Biochemist: The target is the antitoxin VbhA domain-containing protein from Corynebacterium auriscanis.

Target sequence: MLTDREVYRWLDGRIPASVDRTSALNDLDADEDEEAVMSLVAEAFEEGELSLEIVETLKREYPESGYPLESIEWYERQIIENSFEK

Starting nanobody, numbered sequentially along the chain: EVQLVESGGGLVQPGGSLRLSCAASGRIFNTIIMGWYRQAPGKGRELVAGIIVIFGSTGYADSVKGRFTISRDNAKNTLYLQMNSLRPEDTAVYYCAFAQGDDPYNTKDAEVYWGQGTLVTVSS

Structure prediction before any mutation:
């Protein structure tokens, strides 16, 4: 199991530099590493850069019921719904 | 290029069960996500259940959790929806949809194919 900071670093390496990191970096500066991960997830999702591979990896790193797993599962459902939009 | 044909709809009493099938034909490799949608009269189309092929992960709308089960048969390229404990509000035309693309992990550039729909009516 990775620490929250290690998860952030992994995630940061998987999404394009164009995704806005402002909120995530503010969370890191406040030592709120889990929130930094979830802020970056939110921004990646909004830009269409949250992949199914990222979601599956996050579910493995955050396996306990409740937050953040429930949020990650919500993003998964949104990706499914969005793939069928035109 | 891909053709989807739903079957299994019909008239059923409240509390009853139906099993929907979606047969895929044509160029049906590289499927990323399979899903069932429904559209009730006068309403928009809503996702009922979906499956992410590479992980086997399933997701359900809150209104059908515990009552509906999505499944697939890899060998026959067939998607199923088992619908139990049916209620009048489940009355709708049910559509299957496949998202296909070259990247099994990413739907960004996926092409979406829809079936013609099958009517499910739940009434006394």
């Amino acid at each position: 199991m990775l620490t929250d900071r290690e998860v952030y670093r992994w995630l940061d390496g998987r999404i394009p530099a164009s995704v806005d990191r402002t909120s995530a970096l503010n969370d890191l500066d406040a030592d709120e590493d889990e929130e930094a991960v979830m802020s970056l997830v939110a921004e990646a999702f909004e830009e269409g850069e949250l992949s199914l591979e990222i979601v599956e990896t996050l579910k493995r790193e955050y396996p306990e019921s409740g937050y953040p797993l429930e949020s990650i599962e919500w993003y998964e459902r949104q990706i499914i719904e969005n793939s069928f939009e035109k | 290029e891909v053709q989807l044909v739903e079957s299994g709809g019909g008239l059923v009493q409240p509390g009853g069960s139906l099993r929907l099938s979606c047969a895929a034909s044509g160029r049906i490799f590289n499927t990323i996500i399979m899903g069932w949608y429904r559209q009730a009269p006068g309403k928009g189309r809503e996702l009922v259940a979906g499956i992410i092929v590479i992980f086997g992960s399933t997701g359900y709308a809150d209104s059908v959790k515990g009552r509906f089960t999505i499944s697939r048969d890899n060998a026959k390229n067939t998607l199923y929806l088992q619908m139990n404990s049916l209620r009048p509000e489940d009355t709708a035309v049910y559509y299957c949809a496949f998202a296909q693309g070259d990247d099994p992990y990413n739907t960004k550039d996926a092409e979406v194919y829809w079936g013609q729909g099958t009517l499910v009516t739940v009434s006394s």

Structural biologist: All the structures are predicted, and every change in binding is calculated from them rather than measured.

Biochemist: What does F55M do in the binder's CDR2?

Structural biologist: The calculation strongly favors it, so it becomes the working design. Phenylalanine lies against target L52, E53 and E56; methionine trades E53 for V55. Binder S57 gains a hydrogen bond to target E76, while binder Y105 gains one to target E56 and packs against target L52. The flexible chain may let its neighbors settle closer.

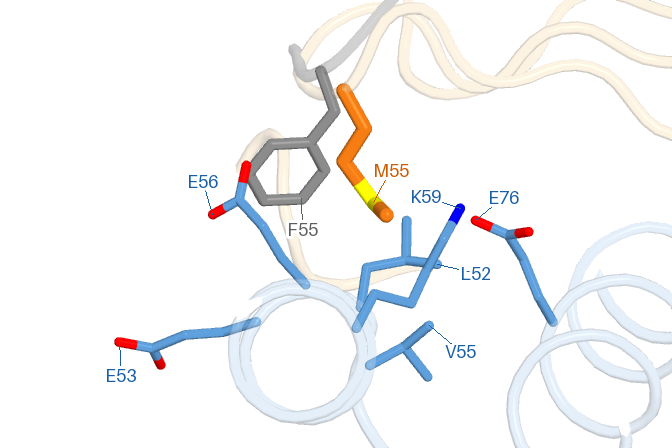
F55M, with the old side chain gray, the new one orange, and target L52, E53, V55, E56 and E76 blue. Dashes in these pictures mark polar contacts in a single prediction; only those that persist from model to model count as bonds in the text.

Biochemist: And I52L, in the same loop?

Structural biologist: It is heavily disfavored. Isoleucine sits against target L52, E76 and I80, whereas leucine yields no reliable bound structure. They are equal in size, so branching probably matters here.

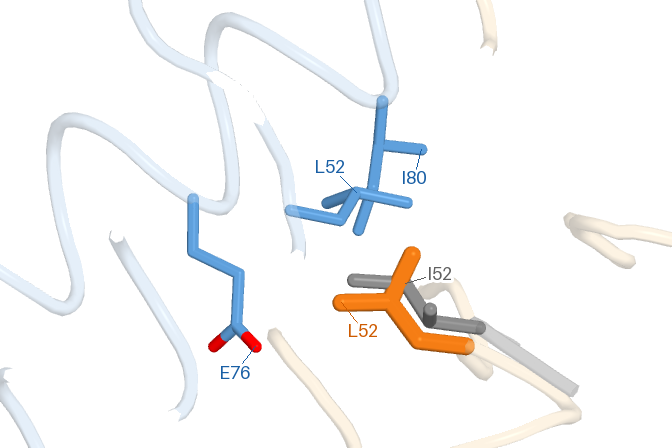
I52L beside target L52, E76 and I80.

Biochemist: What about Y105E in CDR3?

Structural biologist: The calculation strongly disfavors that too. Tyrosine touches target L52 and E53 and hydrogen-bonds to E56. Glutamate leaves the binder's placement uncertain, plausibly because it removes the ring and brings negative charge to an acidic patch.

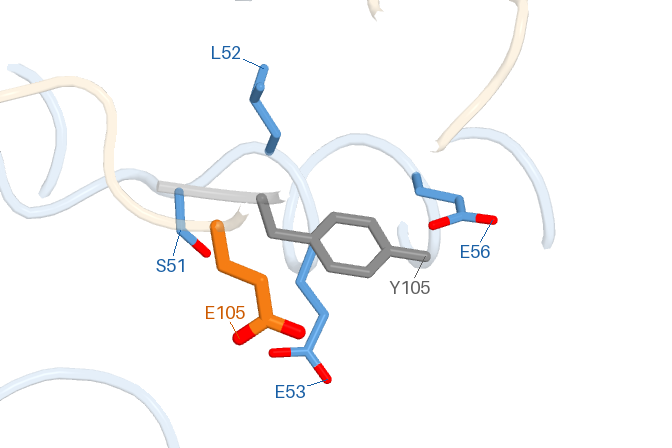
Y105E near target S51, L52, E53 and E56.

Biochemist: How does M55F+D102E+T107V fare?

Structural biologist: It is sharply disfavored, with no dependable complex. It reverses the methionine swap and removes the hydroxyl of binder T107, which meets target L52 and S83. Binder D102 has no stable contact. The reversal is a likely contributor, but the effects aren't separated.

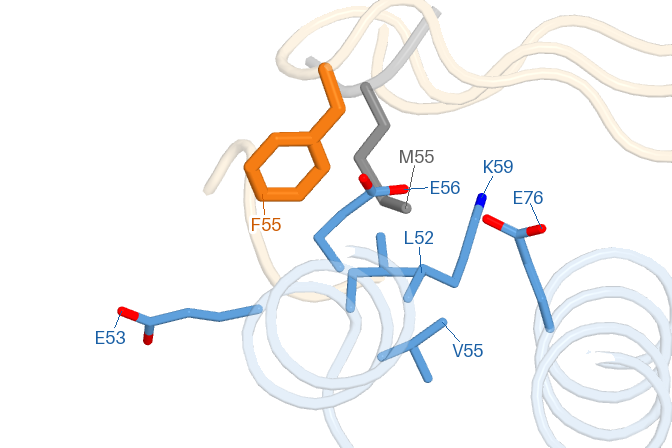
M55F among target L52, E53, V55 and E56.

Biochemist: What happens with I52V?

Structural biologist: The calculation is about neutral, and the working design keeps isoleucine. Valine loses target E76 but holds target L52 and I80. Unlike leucine, it shares isoleucine's branch next to the backbone, which may be what this site needs.

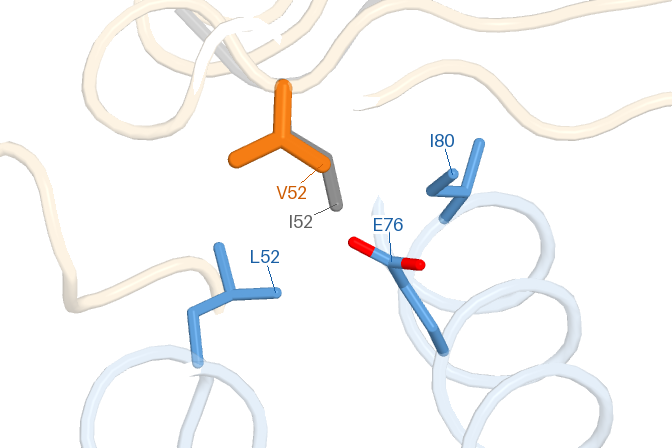
I52V with target L52, E76 and I80.

Biochemist: And M55I+A99Y+T107Y?

Structural biologist: That design is disfavored by a wide margin and has no trustworthy docking. Binder A99 only grazes target F84, and binder T107 rests on target L52 and S83. Tyrosines might crowd those places, or isoleucine might fit poorly where methionine lies.

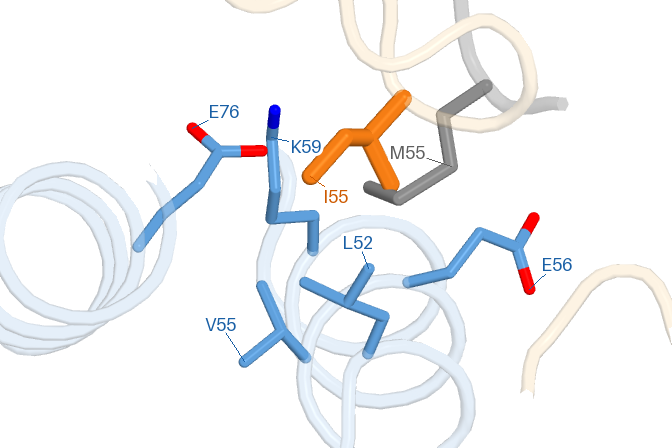
M55I near target L52, V55 and E56.

Biochemist: What comes of I33L+S57L?

Structural biologist: The calculation strongly disfavors the pair, and the new contacts are uncertain. Binder I33, in CDR1, leans on target I80 and F84, and leucine changes its shape. At binder 57, leucine cannot make serine's hydrogen bond to target E76. Either could be responsible.

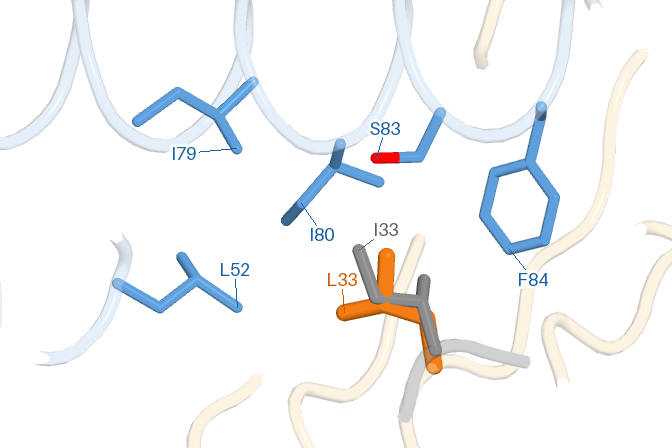
I33L beside target I79, I80, S83 and F84.

Biochemist: How about S57R+V112I?

Structural biologist: It is heavily disfavored, without a convincing bound arrangement. Arginine could in principle pair with target E76, but it is much longer than serine. Isoleucine also adds bulk where binder V112 meets target F84 and K86, so crowding is possible at both sites.

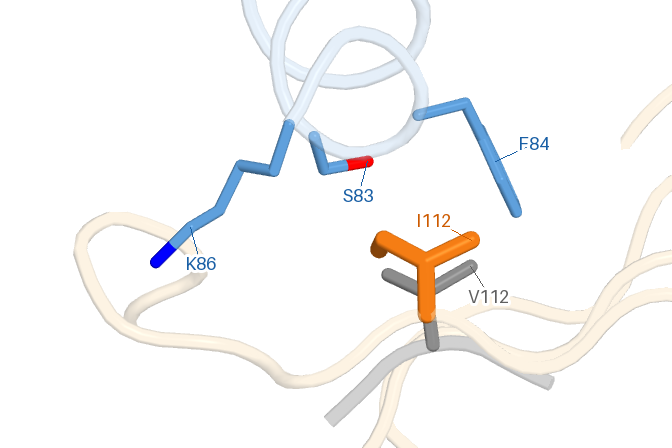
V112I with target S83, F84 and K86.

Biochemist: What does M55H do?

Structural biologist: Histidine is strongly disfavored, and the binder cannot be placed reliably. A rigid, polar ring seems a poor substitute for methionine against target L52, V55 and E56. Phenylalanine also trails methionine, suggesting that flexibility counts.

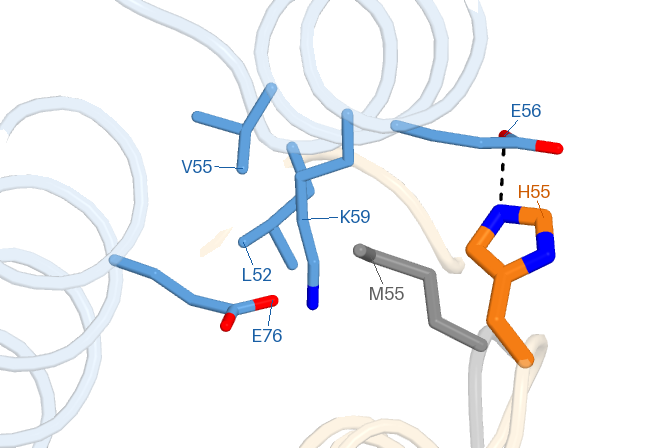
M55H facing target L52, V55 and E56.

Biochemist: And S57N?

Structural biologist: The calculation disfavors it. Asparagine keeps the hydrogen bond to target E76 and adds one to E56. However, binder Y105 loses its bond and packing with that same E56, and binder T107 leaves target L52. The new bond appears to displace more useful contacts.

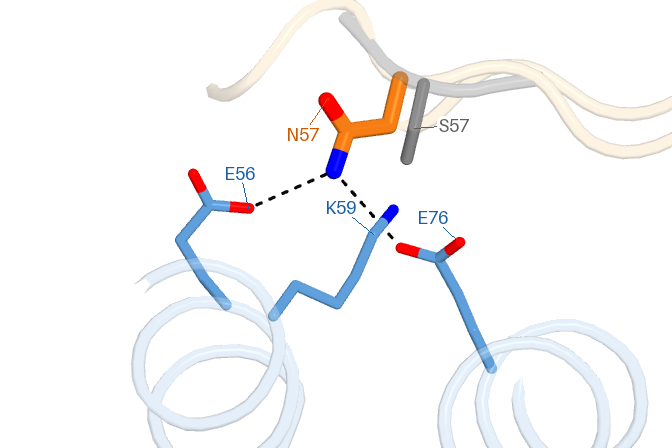
S57N near target E56, K59 and E76.

Biochemist: What about I33A+S57N+F98D?

Structural biologist: This design is strongly disfavored. Alanine retains target F84 but no longer reaches I80, which binder L47 also loses. Asparagine again bonds to target E56 and E76, and binder 98 just brushes target F84 either way. A new salt bridge from binder D62 to target R77 apparently cannot offset the thinner hydrophobic packing, though no single swap can be blamed.

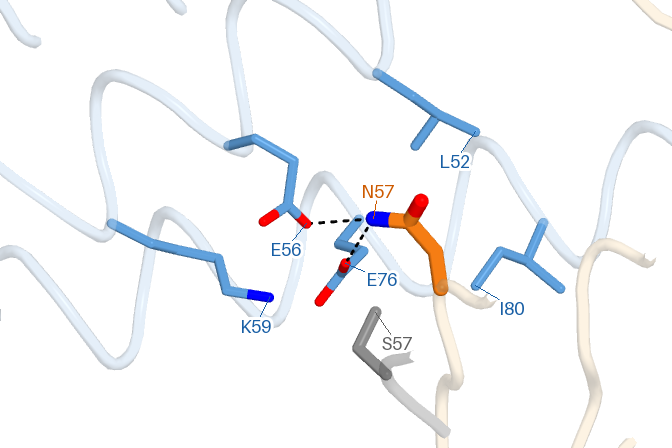
S57N with target L52, E56, K59, E76 and I80.

Biochemist: How does S57K compare?

Structural biologist: It is heavily disfavored, leaving no credible complex. Lysine complements the charge of target E76, but it may be too long to replace serine's hydrogen bond, and nearby target K59 could repel it.

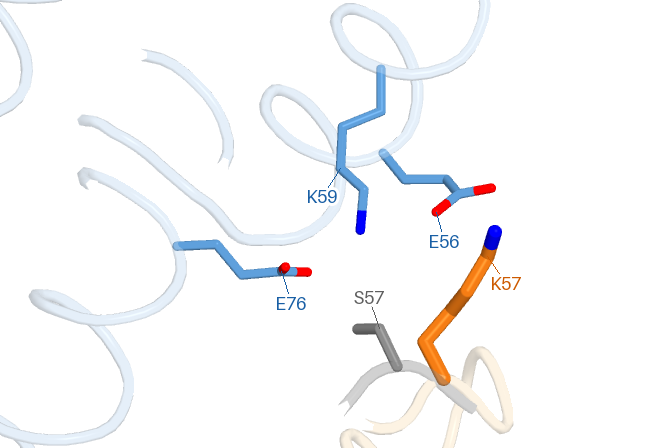
S57K beside target E56, K59 and E76.

Biochemist: And I52F+M55I+Y105F?

Structural biologist: The calculation sharply disfavors them and gives no firm placement. Binder 52 grows bulkier where it meets target L52 and I80, binder 55 becomes branched, and binder 105 loses the hydroxyl available to bond with target E56. Each is a plausible cost.

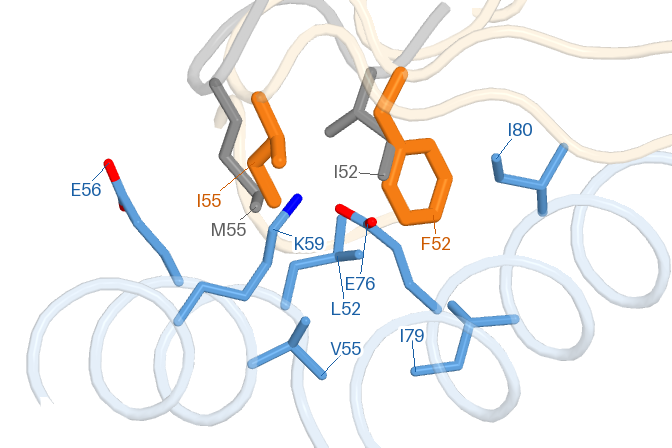
I52F and M55I among target L52, V55, E56, E76 and I80.

Biochemist: What happens with I33E?

Structural biologist: It is strongly disfavored, with the bound geometry unresolved. Isoleucine covers target I80 and F84, and burying a carboxylate against those nonpolar groups would probably be costly.

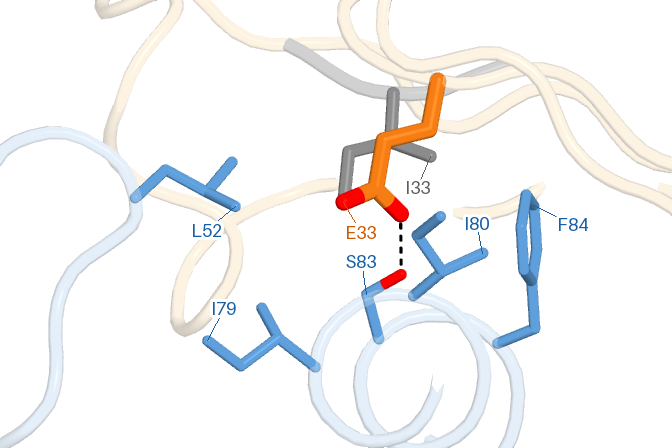
I33E near target I79, I80, S83 and F84.

Biochemist: What about I28T+N106D+K108R?

Structural biologist: The calculation favors this set, and all three swaps enter the working design. Arginine preserves lysine's salt bridge to target E49 and the backbone hydrogen bond with target K86. Binder 28 and 106 make no lasting contact before or after. Binder T107 gains a hydrogen bond to target S83 while leaving target L52, but the contacts don't clearly explain the gain.

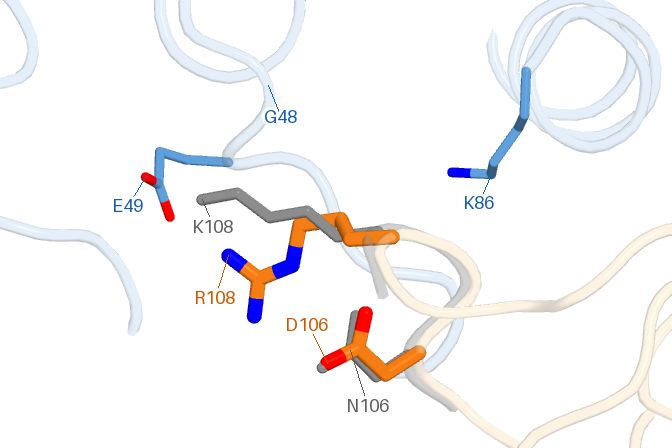
K108R and N106D with target G48, E49 and K86.

Biochemist: And A110S?

Structural biologist: It is neither favored nor disfavored to any real degree, so alanine stays. Alanine skims target K86, and serine skims S83 as well, while binder T107 loses its bond to target S83. This looks like a tolerant edge position.

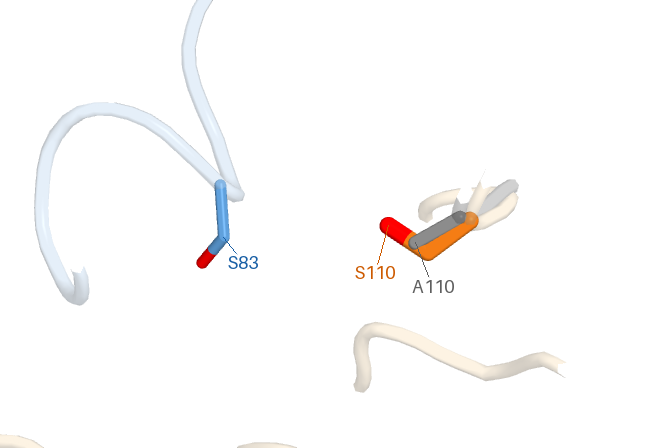
A110S beside target S83.

Biochemist: How does M55F+G56D+A110S fare?

Structural biologist: It is heavily disfavored. Phenylalanine regains target E53, but binder Y105 loses its packing on target L52 and E56 and its hydrogen bond to E56, much like the first design in reverse. Binder D56 has no steady partner, and S110 remains peripheral. That points toward phenylalanine, though the added negative charge could contribute.

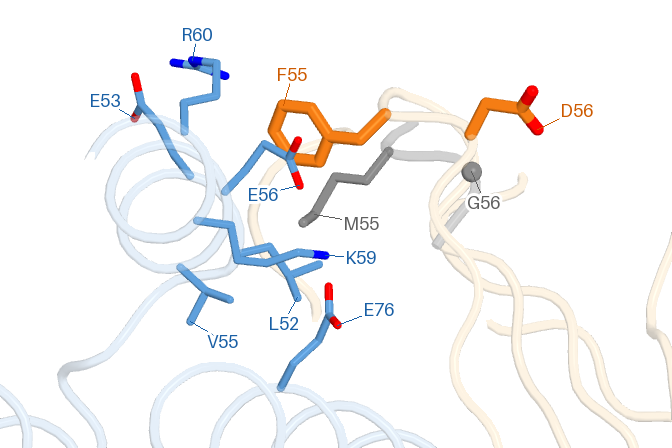
M55F and G56D near target L52, E53, E56 and K59.

Biochemist: What does G50S do?

Structural biologist: It is favored and joins the working design. Glycine hardly reaches target I80, whereas serine packs against it, perhaps filling a small gap. Binder framework residue L47 gains packing and a backbone hydrogen bond with target R77. These seem to outweigh binder M55 leaving target L52 and binder T107 losing its bond to target S83.

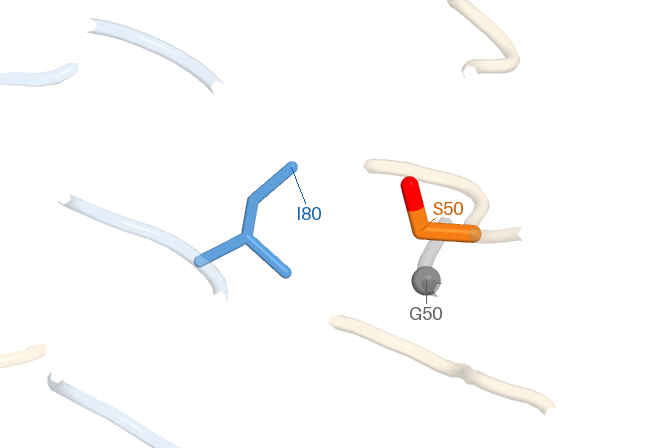
G50S next to target I80.

Biochemist: And I54V+G56N?

Structural biologist: The calculation favors the pair, and both are kept. Neither original residue has a steady contact; valine now just grazes target E56, and asparagine still has no regular partner. Binder S57 gains a hydrogen bond to target K59, so the benefit may come indirectly through the shape of CDR2.

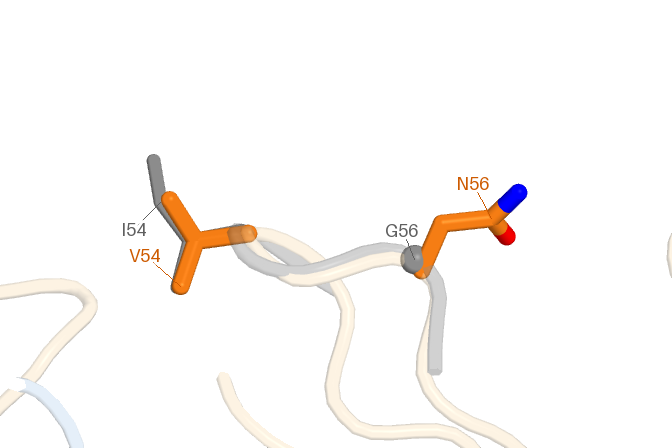
I54V and G56N, with no target residue close enough to be drawn.

Biochemist: Which design comes out best overall?

Structural biologist: The one carrying I28T+G50S+I54V+F55M+G56N+N106D+K108R. The calculation strongly favors it over the start, and its interface is predicted with confidence.

Its sequence: EVQLVESGGGLVQPGGSLRLSCAASGRTFNTIIMGWYRQAPGKGRELVASIIVVMNSTGYADSVKGRFTISRDNAKNTLYLQMNSLRPEDTAVYYCAFAQGDDPYDTRDAEVYWGQGTLVTVSS

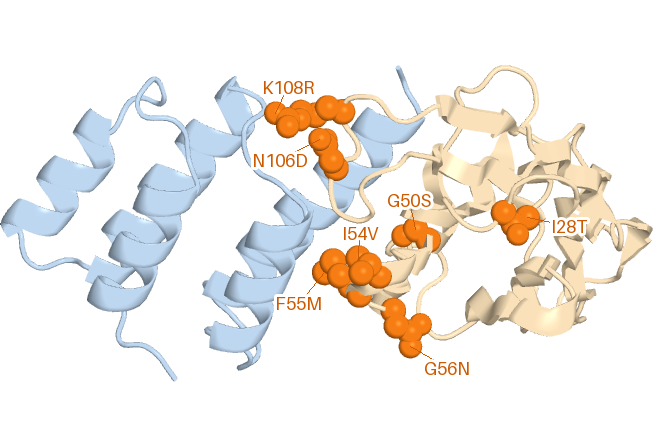
The whole final complex, with the target pale blue, the binder pale orange and side chains that differ from the start as orange spheres.

Biochemist: So what does this target want from a binder?

Structural biologist: The predictions favor closely fitted hydrophobic cover for its helical residues L52, I80 and F84. Binder I33, Y37, A97, A99 and V112 surround target F84, while binder I33, L47, S50 and I52 cover target I80, so the framework contributes alongside the loops. On the binder, they favor isoleucine at 33, isoleucine or valine at 52, and serine over glycine at 50.

Along the target's charged E53, E56, K59 and E76, they favor a flexible methionine at binder 55, a small hydrogen-bonding serine at 57, and a tyrosine at 105 that both packs and bonds to target E56.

They argue against glutamate at binder 33 or 105, leucine at 52, rings at 55 and longer side chains at 57. An extra hydrogen bond or salt bridge need not improve predicted binding when neighboring contacts are lost with it.